The target is an NADH-quinone reductase from Alteromonadaceae, or possibly a single domain of it. The site is a surface of strands, bordered by helices and loops, that takes in the C-terminal stretch. The binder is a nanobody.

Target sequence: MNLYIESLEGGNYLASTGMGATRTLVRDKKLQPKTFHCLNEIREHFDSQSFEQVWLRQSTPYEEMVGQTDDPGALELEIEW

Starting nanobody: EVQLVESGGGLVQPGGSLTLSCAASGFTSSNIILAWYRQAPGKKRELVAGINSLRSAAYMDSVKGRFTISRDNAKNSVYLQMNSLRAEDTAVYYCAAIDLGPRSSGVDDYYWGQGTLVTVSS

Backbone model:
């Protein structure tokens, strides 16, 4: 199980869990994408869960809205979590 | 207290080389991602290269084989060696740091330099 963190403009984040291309977005109680305000909020959300790998990516506003990327070589950085 | 200071930008001809440097200071954590982003006029900011604290590096596809990121963990400095420069590499290059350590305050996890302009023009 991996954690995928997407950094949004304005200093907010989205988080997904899964393996490779199969990812499940963390949503709030209204089933909207849950917005985290710092990385520590994400750690608190998954307090006791271990991940094999954690990946960080920065998105643009349009990619954030539709979950698509038009970035050439959309780059994910593996991070130590 | 946290500072990122870029240097090394300038005007260079296509096929030329530049080395960007960034001195990062004021961090209390050793778990820092250092990265270079760029933004051309009218374009979105894009991640060019990043390097974790274990010196594992990643690059965007268009710069692989031409750019090399490196870091000096003792100085918290990051470098971007840019070779075989093309007109499409023209942008303001930003040094960025992402603090992955535990923090008592955290308005932002990202810290940004002011940017250094790289112009590739004949």
């Amino acid at each position: 199980m991996n954690l995928y963190i997407e950094s949004l403009e304005g200093g907010n984040y989205l988080a997904s869990t899964g393996m490779g291309a199969t990812r499940t977005l963390v949503r709030d109680k209204k089933l909207q994408p849950k917005t985290f305000h710092c990385l520590n909020e994400i750690r608190e959300h998954f307090d006791s869960q271990s991940f094999e790998q954690v990946w960080l990516r920065q998105s643009t506003p349009y990619e954030e809205m539709v979950g698509q990327t038009d970035d050439p070589g959309a780059l994910e950085l593996e991070i130590e979590w | 207290e946290v500072q990122l200071v870029e240097s090394g930008g300038g005007l260079v001809q296509p096929g030329g080389s530049l080395t960007l440097s960034c001195a990062a200071s004021g961090f209390t954590s050793s778990n820092i991602i250092l990265a270079w982003y760029r933004q051309a006029p009218g374009k979105k900011r894009e991640l060019v290269a990043g390097i974790n604290s274990l010196r594992s590096a990643a690059y965007m596809d268009s710069v692989k084989g031409r750019f090399t990121i490196s870091r000096d963990n003792a100085k918290n400095s990051v470098y971007l060696q840019m070779n075989s420069l093309r007109a499409e590499d023209t942008a303001v290059y930003y040094c960025a740091a992402i603090d992955l350590g535990p923090r008592s305050s955290g308005v932002d996890d990202y810290y940004w330099g002011q940017g250094t302009l790289v112009t590739v023009s004949s």

Every structure and every change in binding here is predicted, not measured. Numbering runs sequentially along each chain and follows no antibody scheme.

At the outset, CDR1 and CDR2 lie against target Leu77, Ile79 and Glu80. The framework covers target Gln58 and Leu75, while CDR3 reaches target Tyr13, Leu39 and Arg43. This design is our first baseline.

Consider Asp109Phe, in CDR3: relative to the baseline, predicted affinity is lowered. The aspartate hydrogen-bonds to target Tyr13 and the backbone of target Leu39, and rests against target Cys38 and Leu39. A phenyl ring can make neither bond, which probably explains why the mutant finds no reliable pose. Asp109 stays.

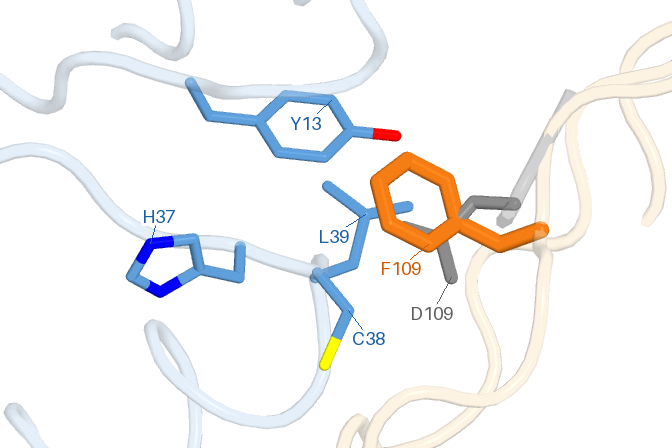
Asp109Phe, with the old side chain in gray, the new one in orange, and target Tyr13, Cys38 and Leu39 in blue. The close-ups each come from a single predicted structure, whose polar contacts are dashed; some don't hold up in repeat predictions, and the text doesn't count them.

The way I see it, Leu100Lys is a predicted loss for binding. This CDR3 leucine lies against target Ile79 while its backbone bonds to target Arg43. The mutant cannot be placed with confidence, but I suspect a positive charge sits poorly between an aliphatic side chain and an arginine. We keep the baseline.

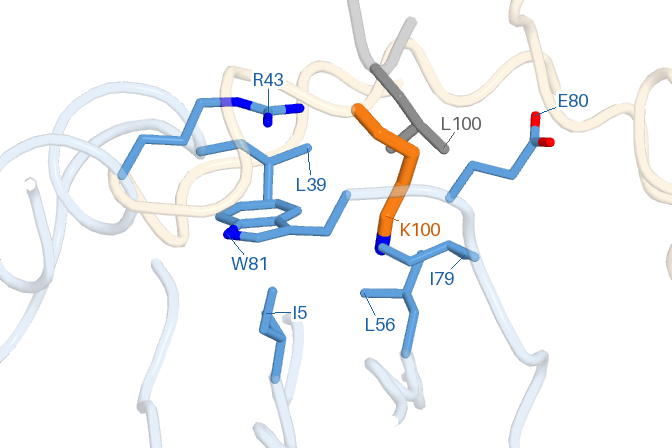
Leu100Lys among target Leu39, Arg43 and Ile79.

So, Gly106Ala versus the baseline: they are predicted to bind about the same. The CDR3 glycine only grazes target Cys38, and the alanine makes no persistent contact. Although the pose shifts, the added methyl seems to offer nothing and is not carried forward.

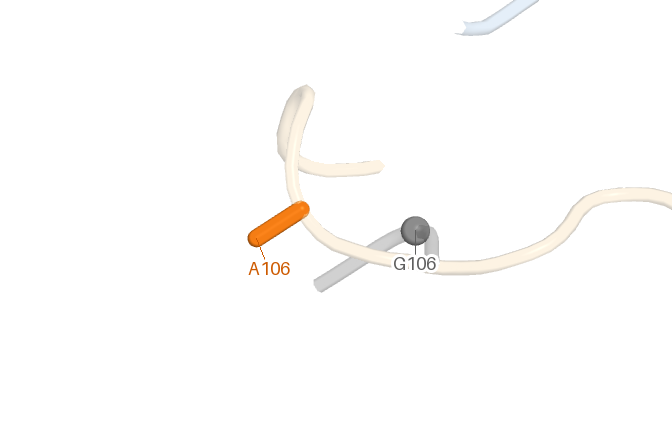
Gly106Ala, with no target residue near enough to draw.

Swap in Ala58Val+Gly106Tyr and the nanobody ends up a weaker binder in the prediction. Ala58 in CDR2 sits against target Leu77, and Gly106 brushes target Cys38. Both substitutions add bulk, and no convincing pose emerges. Crowding is plausible, though I cannot say at which position. Neither is kept.

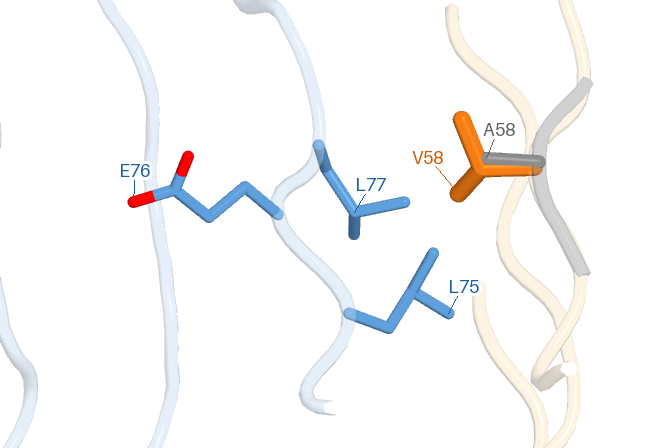
Ala58Val beside target Leu75, Glu76 and Leu77.

For the binder carrying Ile33Leu, association is predicted to be favored over the baseline. This CDR1 side chain meets target Leu77 and Ile79 both before and after, so the contacts do not explain the gain. Moving the branch one carbon outward may simply fit this hydrophobic surface better. The mutant becomes the baseline.

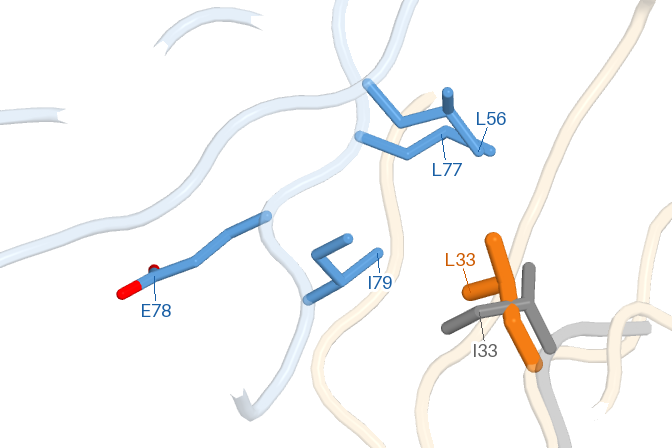
Ile33Leu with target Leu56, Leu77 and Ile79.

With Gly50Asn, in CDR2, computed affinity comes out about flat. The glycine scarcely reaches target Leu77, whereas asparagine packs against it and hydrogen-bonds to target Gln58. Binder Tyr37 trades packing for a hydrogen bond to that glutamine, and binder Leu47 and Ala58 pick up target Gln58 and Leu75, respectively. But binder Leu33 loses target Leu77 and Ile79, so the gains and losses may cancel. Gly50 remains.

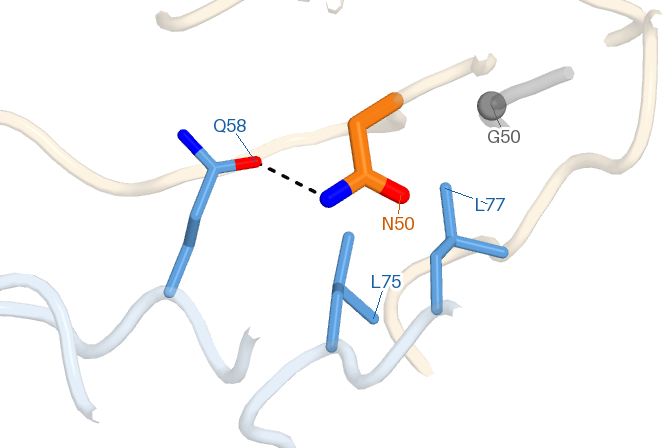
Gly50Asn with target Gln58, Leu75 and Leu77.

Consider Asn52Arg+Asp109Leu: predicted affinity falls far below the baseline. Asn52 in CDR2 hydrogen-bonds to the backbone of target Glu78, and Asp109 holds target Tyr13 and the Leu39 backbone. Two short polar side chains are replaced at once, and with no dependable pose, this mutant alone cannot apportion the damage. Both substitutions are dropped.

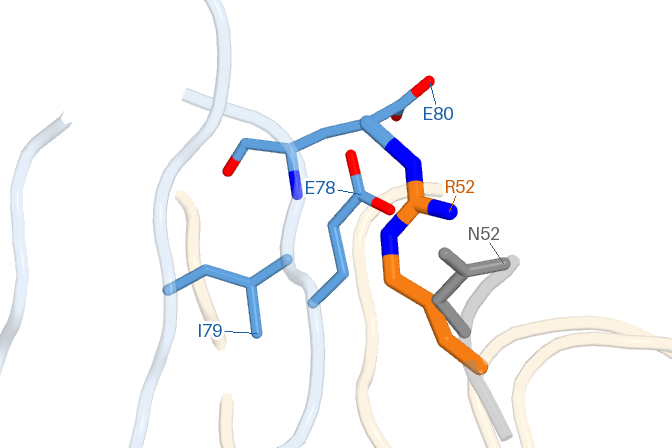
Asn52Arg beside target Glu78, Ile79 and Glu80.

As I read it, Asp109Leu by itself is a large predicted loss, again without a reliable pose. It could therefore account for the previous result, leaving the effect of binder Arg52 unknown. Leucine is close to aspartate in shape but cannot bond to target Tyr13 or the Leu39 backbone, which suggests that the polar group is what matters. The baseline stands.

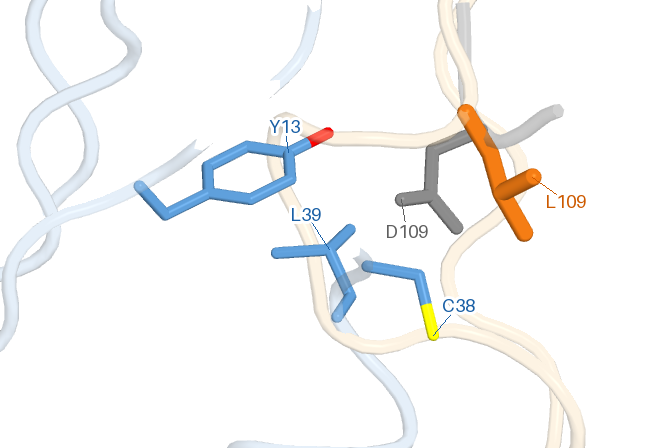
Asp109Leu with target Tyr13, Cys38 and Leu39.

So, Asn31Tyr+Asp109Ile versus the baseline: the mutant is expected to bind far more weakly. Asn31 in CDR1 bonds to the backbone of target Glu80, a spacing that the longer tyrosine may not match. Isoleucine, like leucine, has no polar group for target Tyr13. The pose is uncertain, and while I suspect position 109, the tyrosine is not cleared. Neither goes forward.

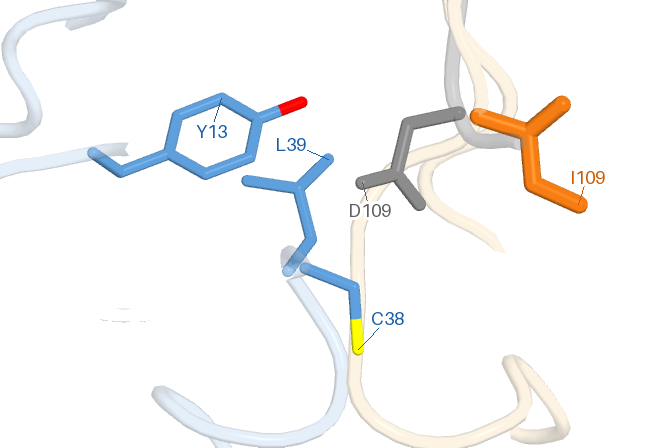
Asp109Ile with target Tyr13, Cys38 and Leu39.

Swap in Leu54Tyr+Leu100Gln and the modelled binder ends up much weaker. Leu54 in CDR2 leans on target Glu80, and Leu100 on target Ile79; their replacements have no trustworthy placement. Glutamine, like lysine earlier, may be too polar for that isoleucine, but the larger ring at 54 could also contribute. Both leucines stay.

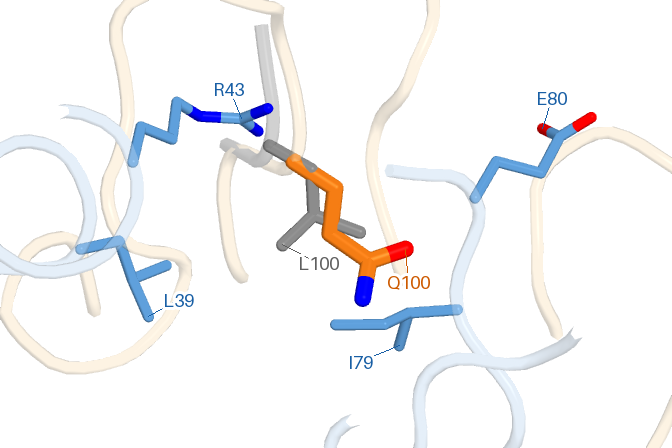
Leu100Gln among target Leu39, Arg43 and Ile79.

For the binder carrying Asn31His, predicted association is disfavored relative to the baseline. Histidine still touches target Glu80 but gives up the hydrogen bond to its backbone, and binder Asn52 also loses its bond to the backbone of target Glu78. Packing by a ring seems poor compensation for two bonds to the main chain, and Asn31 is retained.

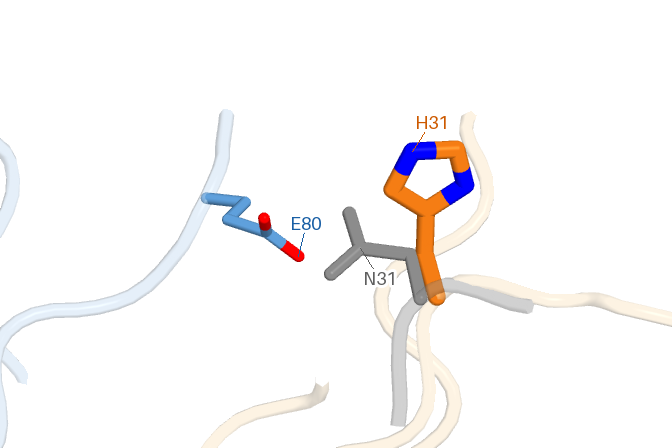
Asn31His beside target Glu80.

With Ala35Thr+Leu100Ile, computed affinity goes up. Ala35 in CDR1 has no lasting contact, whereas threonine hydrogen-bonds to target Gln58. Ile100 keeps the backbone bond to target Arg43 and the packing against target Ile79. Nearby, binder Leu33 moves from target Ile79 to Leu56, binder Leu47 moves from target Leu77 to Ser59, binder Ala58 gains target Leu77, and binder Tyr37 stops packing against target Gln58. The new hydrogen bond is attractive, but this mutant cannot divide the credit. Both substitutions enter the baseline.

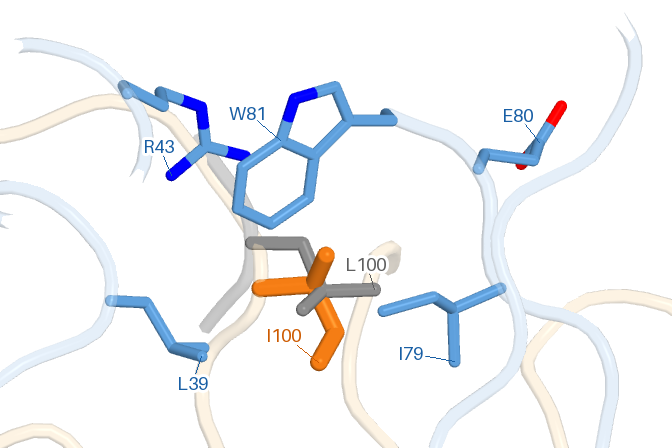
Leu100Ile among target Leu39, Arg43, Ile79 and Trp81.

Consider Ile51Trp, in CDR2: predicted affinity is sharply lowered. The isoleucine makes only glancing contact with target Leu77, and the mutant has no credible pose, so the contacts explain little. This position usually faces into the nanobody's own fold, where tryptophan might distort the loop. It is discarded.

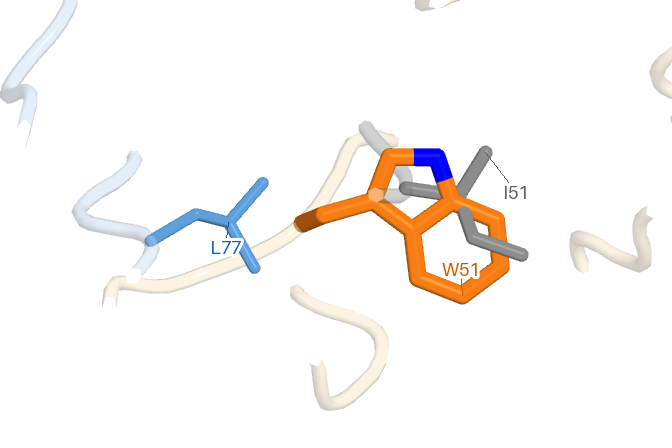
Ile51Trp near target Leu77.

To my eye, Ser56Leu+Ala58Phe is a heavy loss for predicted binding. Both CDR2 residues face target Leu77, the serine just reaching it and the alanine packed against it. The mutant does not settle into a clear pose. Enlarging Ala58 again accompanies a loss, hinting at limited room, though each time with a second substitution. The baseline is unchanged.

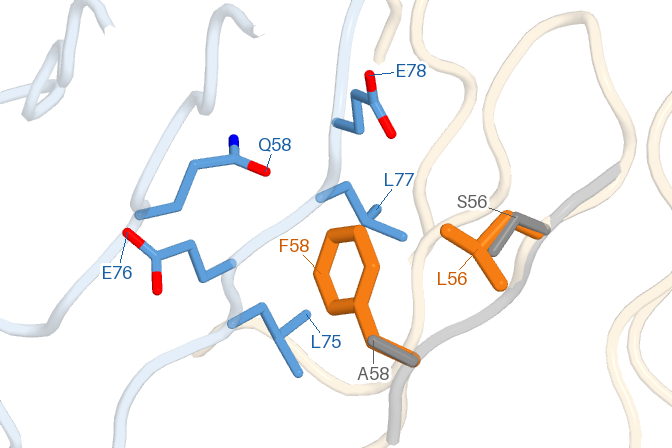
Ser56Leu+Ala58Phe with target Gln58, Leu75, Leu77 and Glu78.

So, Tyr110Gln versus the baseline: the mutant is predicted to bind tighter. The CDR3 tyrosine hydrogen-bonds to target Ser7 and Gln58 and lies against target Tyr13. Glutamine keeps the bond to target Ser7, gives up target Gln58, bonds to target Tyr13 and rests on target Gly11. A slimmer, flexible amide may suit those two hydroxyls better than a rigid ring does. Gln110 joins the baseline.

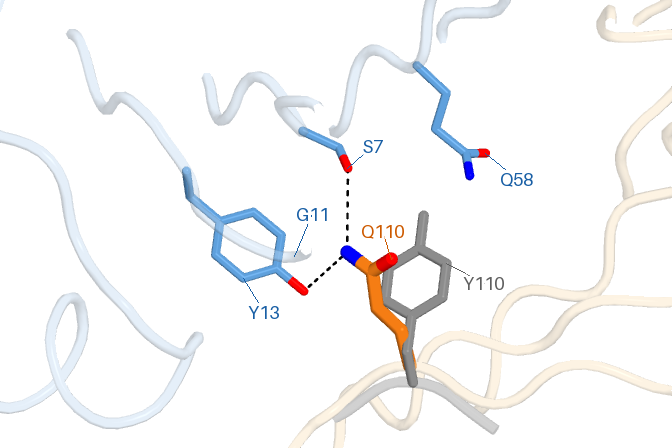
Tyr110Gln with target Ser7, Gly11, Tyr13 and Gln58.

Swap in Ile100Leu, restoring the original residue, and the binder is expected to end up weaker. Either isomer bonds through its backbone to target Arg43 and contacts target Ile79, but with leucine, binder Pro102 no longer lies against that arginine. Perhaps beta-branching helps set the course of CDR3. Ile100 thus earns credit of its own in this background, and it stays.

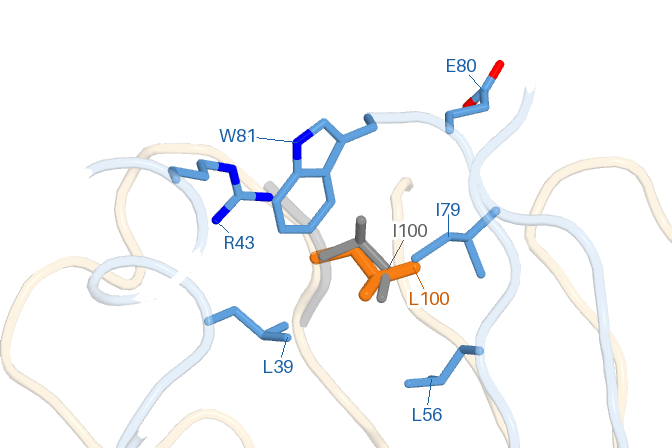
Ile100Leu among target Leu39, Arg43, Leu56 and Ile79.

For the binder carrying Gly50Tyr, modelled association is strongly disfavored. The glycine lightly touches target Leu75 and Leu77, and the mutant yields no reliable pose. Since asparagine is tolerated in an earlier baseline, I infer a gap that admits a modest side chain but not an aromatic ring. We keep glycine.

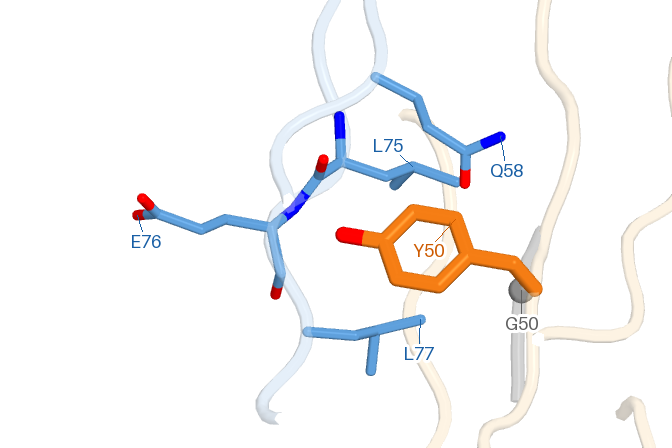
Gly50Tyr with target Gln58, Leu75 and Leu77.

With Leu33Tyr, computed affinity goes down. Tyrosine keeps the leucine's contacts with target Leu56 and Leu77 and adds target Gln58, while binder Ala58 and Ile100 gain target Leu75 and Trp81, respectively. However, binder Leu54 leaves target Glu80, and binder Met60 leaves target Ala74. The ring may push its neighbors out of register, or its hydroxyl may be costly to bury. Leu33 remains.

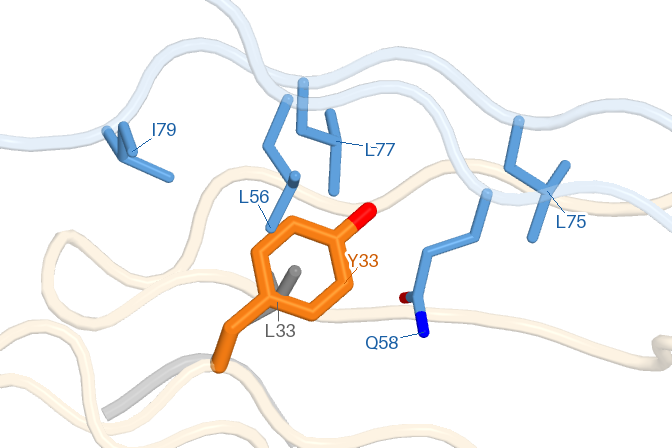
Leu33Tyr with target Leu56, Gln58 and Leu77.

Consider Asn31Asp+Gly50Asp: predicted affinity is greatly lowered. Aspartate lacks the amide donor that Asn31 probably offers the backbone of target Glu80, and it brings like charge near that glutamate. At 50, it could bury a carboxylate where glycine skims target Leu75 and Leu77. With no secure pose, either or both could be responsible, and neither is kept.

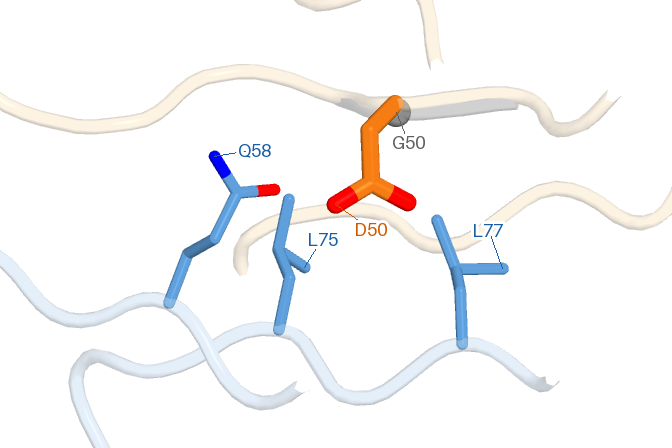
Gly50Asp with target Gln58, Leu75 and Leu77.

The best design overall carries Ile33Leu+Ala35Thr+Leu100Ile+Tyr110Gln. It is predicted to bind far better than the starting nanobody, with moderate confidence in the modelled interface.

Final nanobody: EVQLVESGGGLVQPGGSLTLSCAASGFTSSNILLTWYRQAPGKKRELVAGINSLRSAAYMDSVKGRFTISRDNAKNSVYLQMNSLRAEDTAVYYCAAIDIGPRSSGVDDQYWGQGTLVTVSS

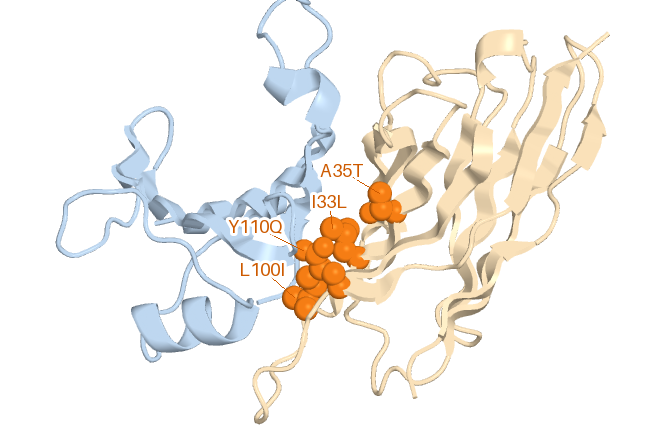
The whole final complex, with the target in pale blue, the binder in pale orange, and side chains that differ from the start as orange spheres.

Taken together, the predictions favor mid-sized aliphatic side chains over the target's hydrophobic strand residues: leucine at binder position 33 against target Leu56 and Leu77, and isoleucine at 100 against target Ile79. Even the choice of isomer matters. Framework Leu47 and Met60 extend this packing over target Ala74 and Leu75, though neither is varied here.

Around that patch, the predictions favor compact hydrogen-bonding groups. Binder Asp109 serves target Tyr13 and the Leu39 backbone, binder Gln110 serves target Ser7 and Tyr13, and binder Asn31 serves the backbone of target Glu80. Binder Asn52 and Thr35, bonded to the target's Glu78 backbone and Gln58, fit the pattern, although neither is tested alone.

They argue against hydrophobic replacements at binder position 109, lysine at 100, and aromatic rings at 31, 33, 50 or 51. More tentatively, since the evidence comes from paired substitutions, they favor keeping position 58 small and keeping negative charge away from 31 and 50.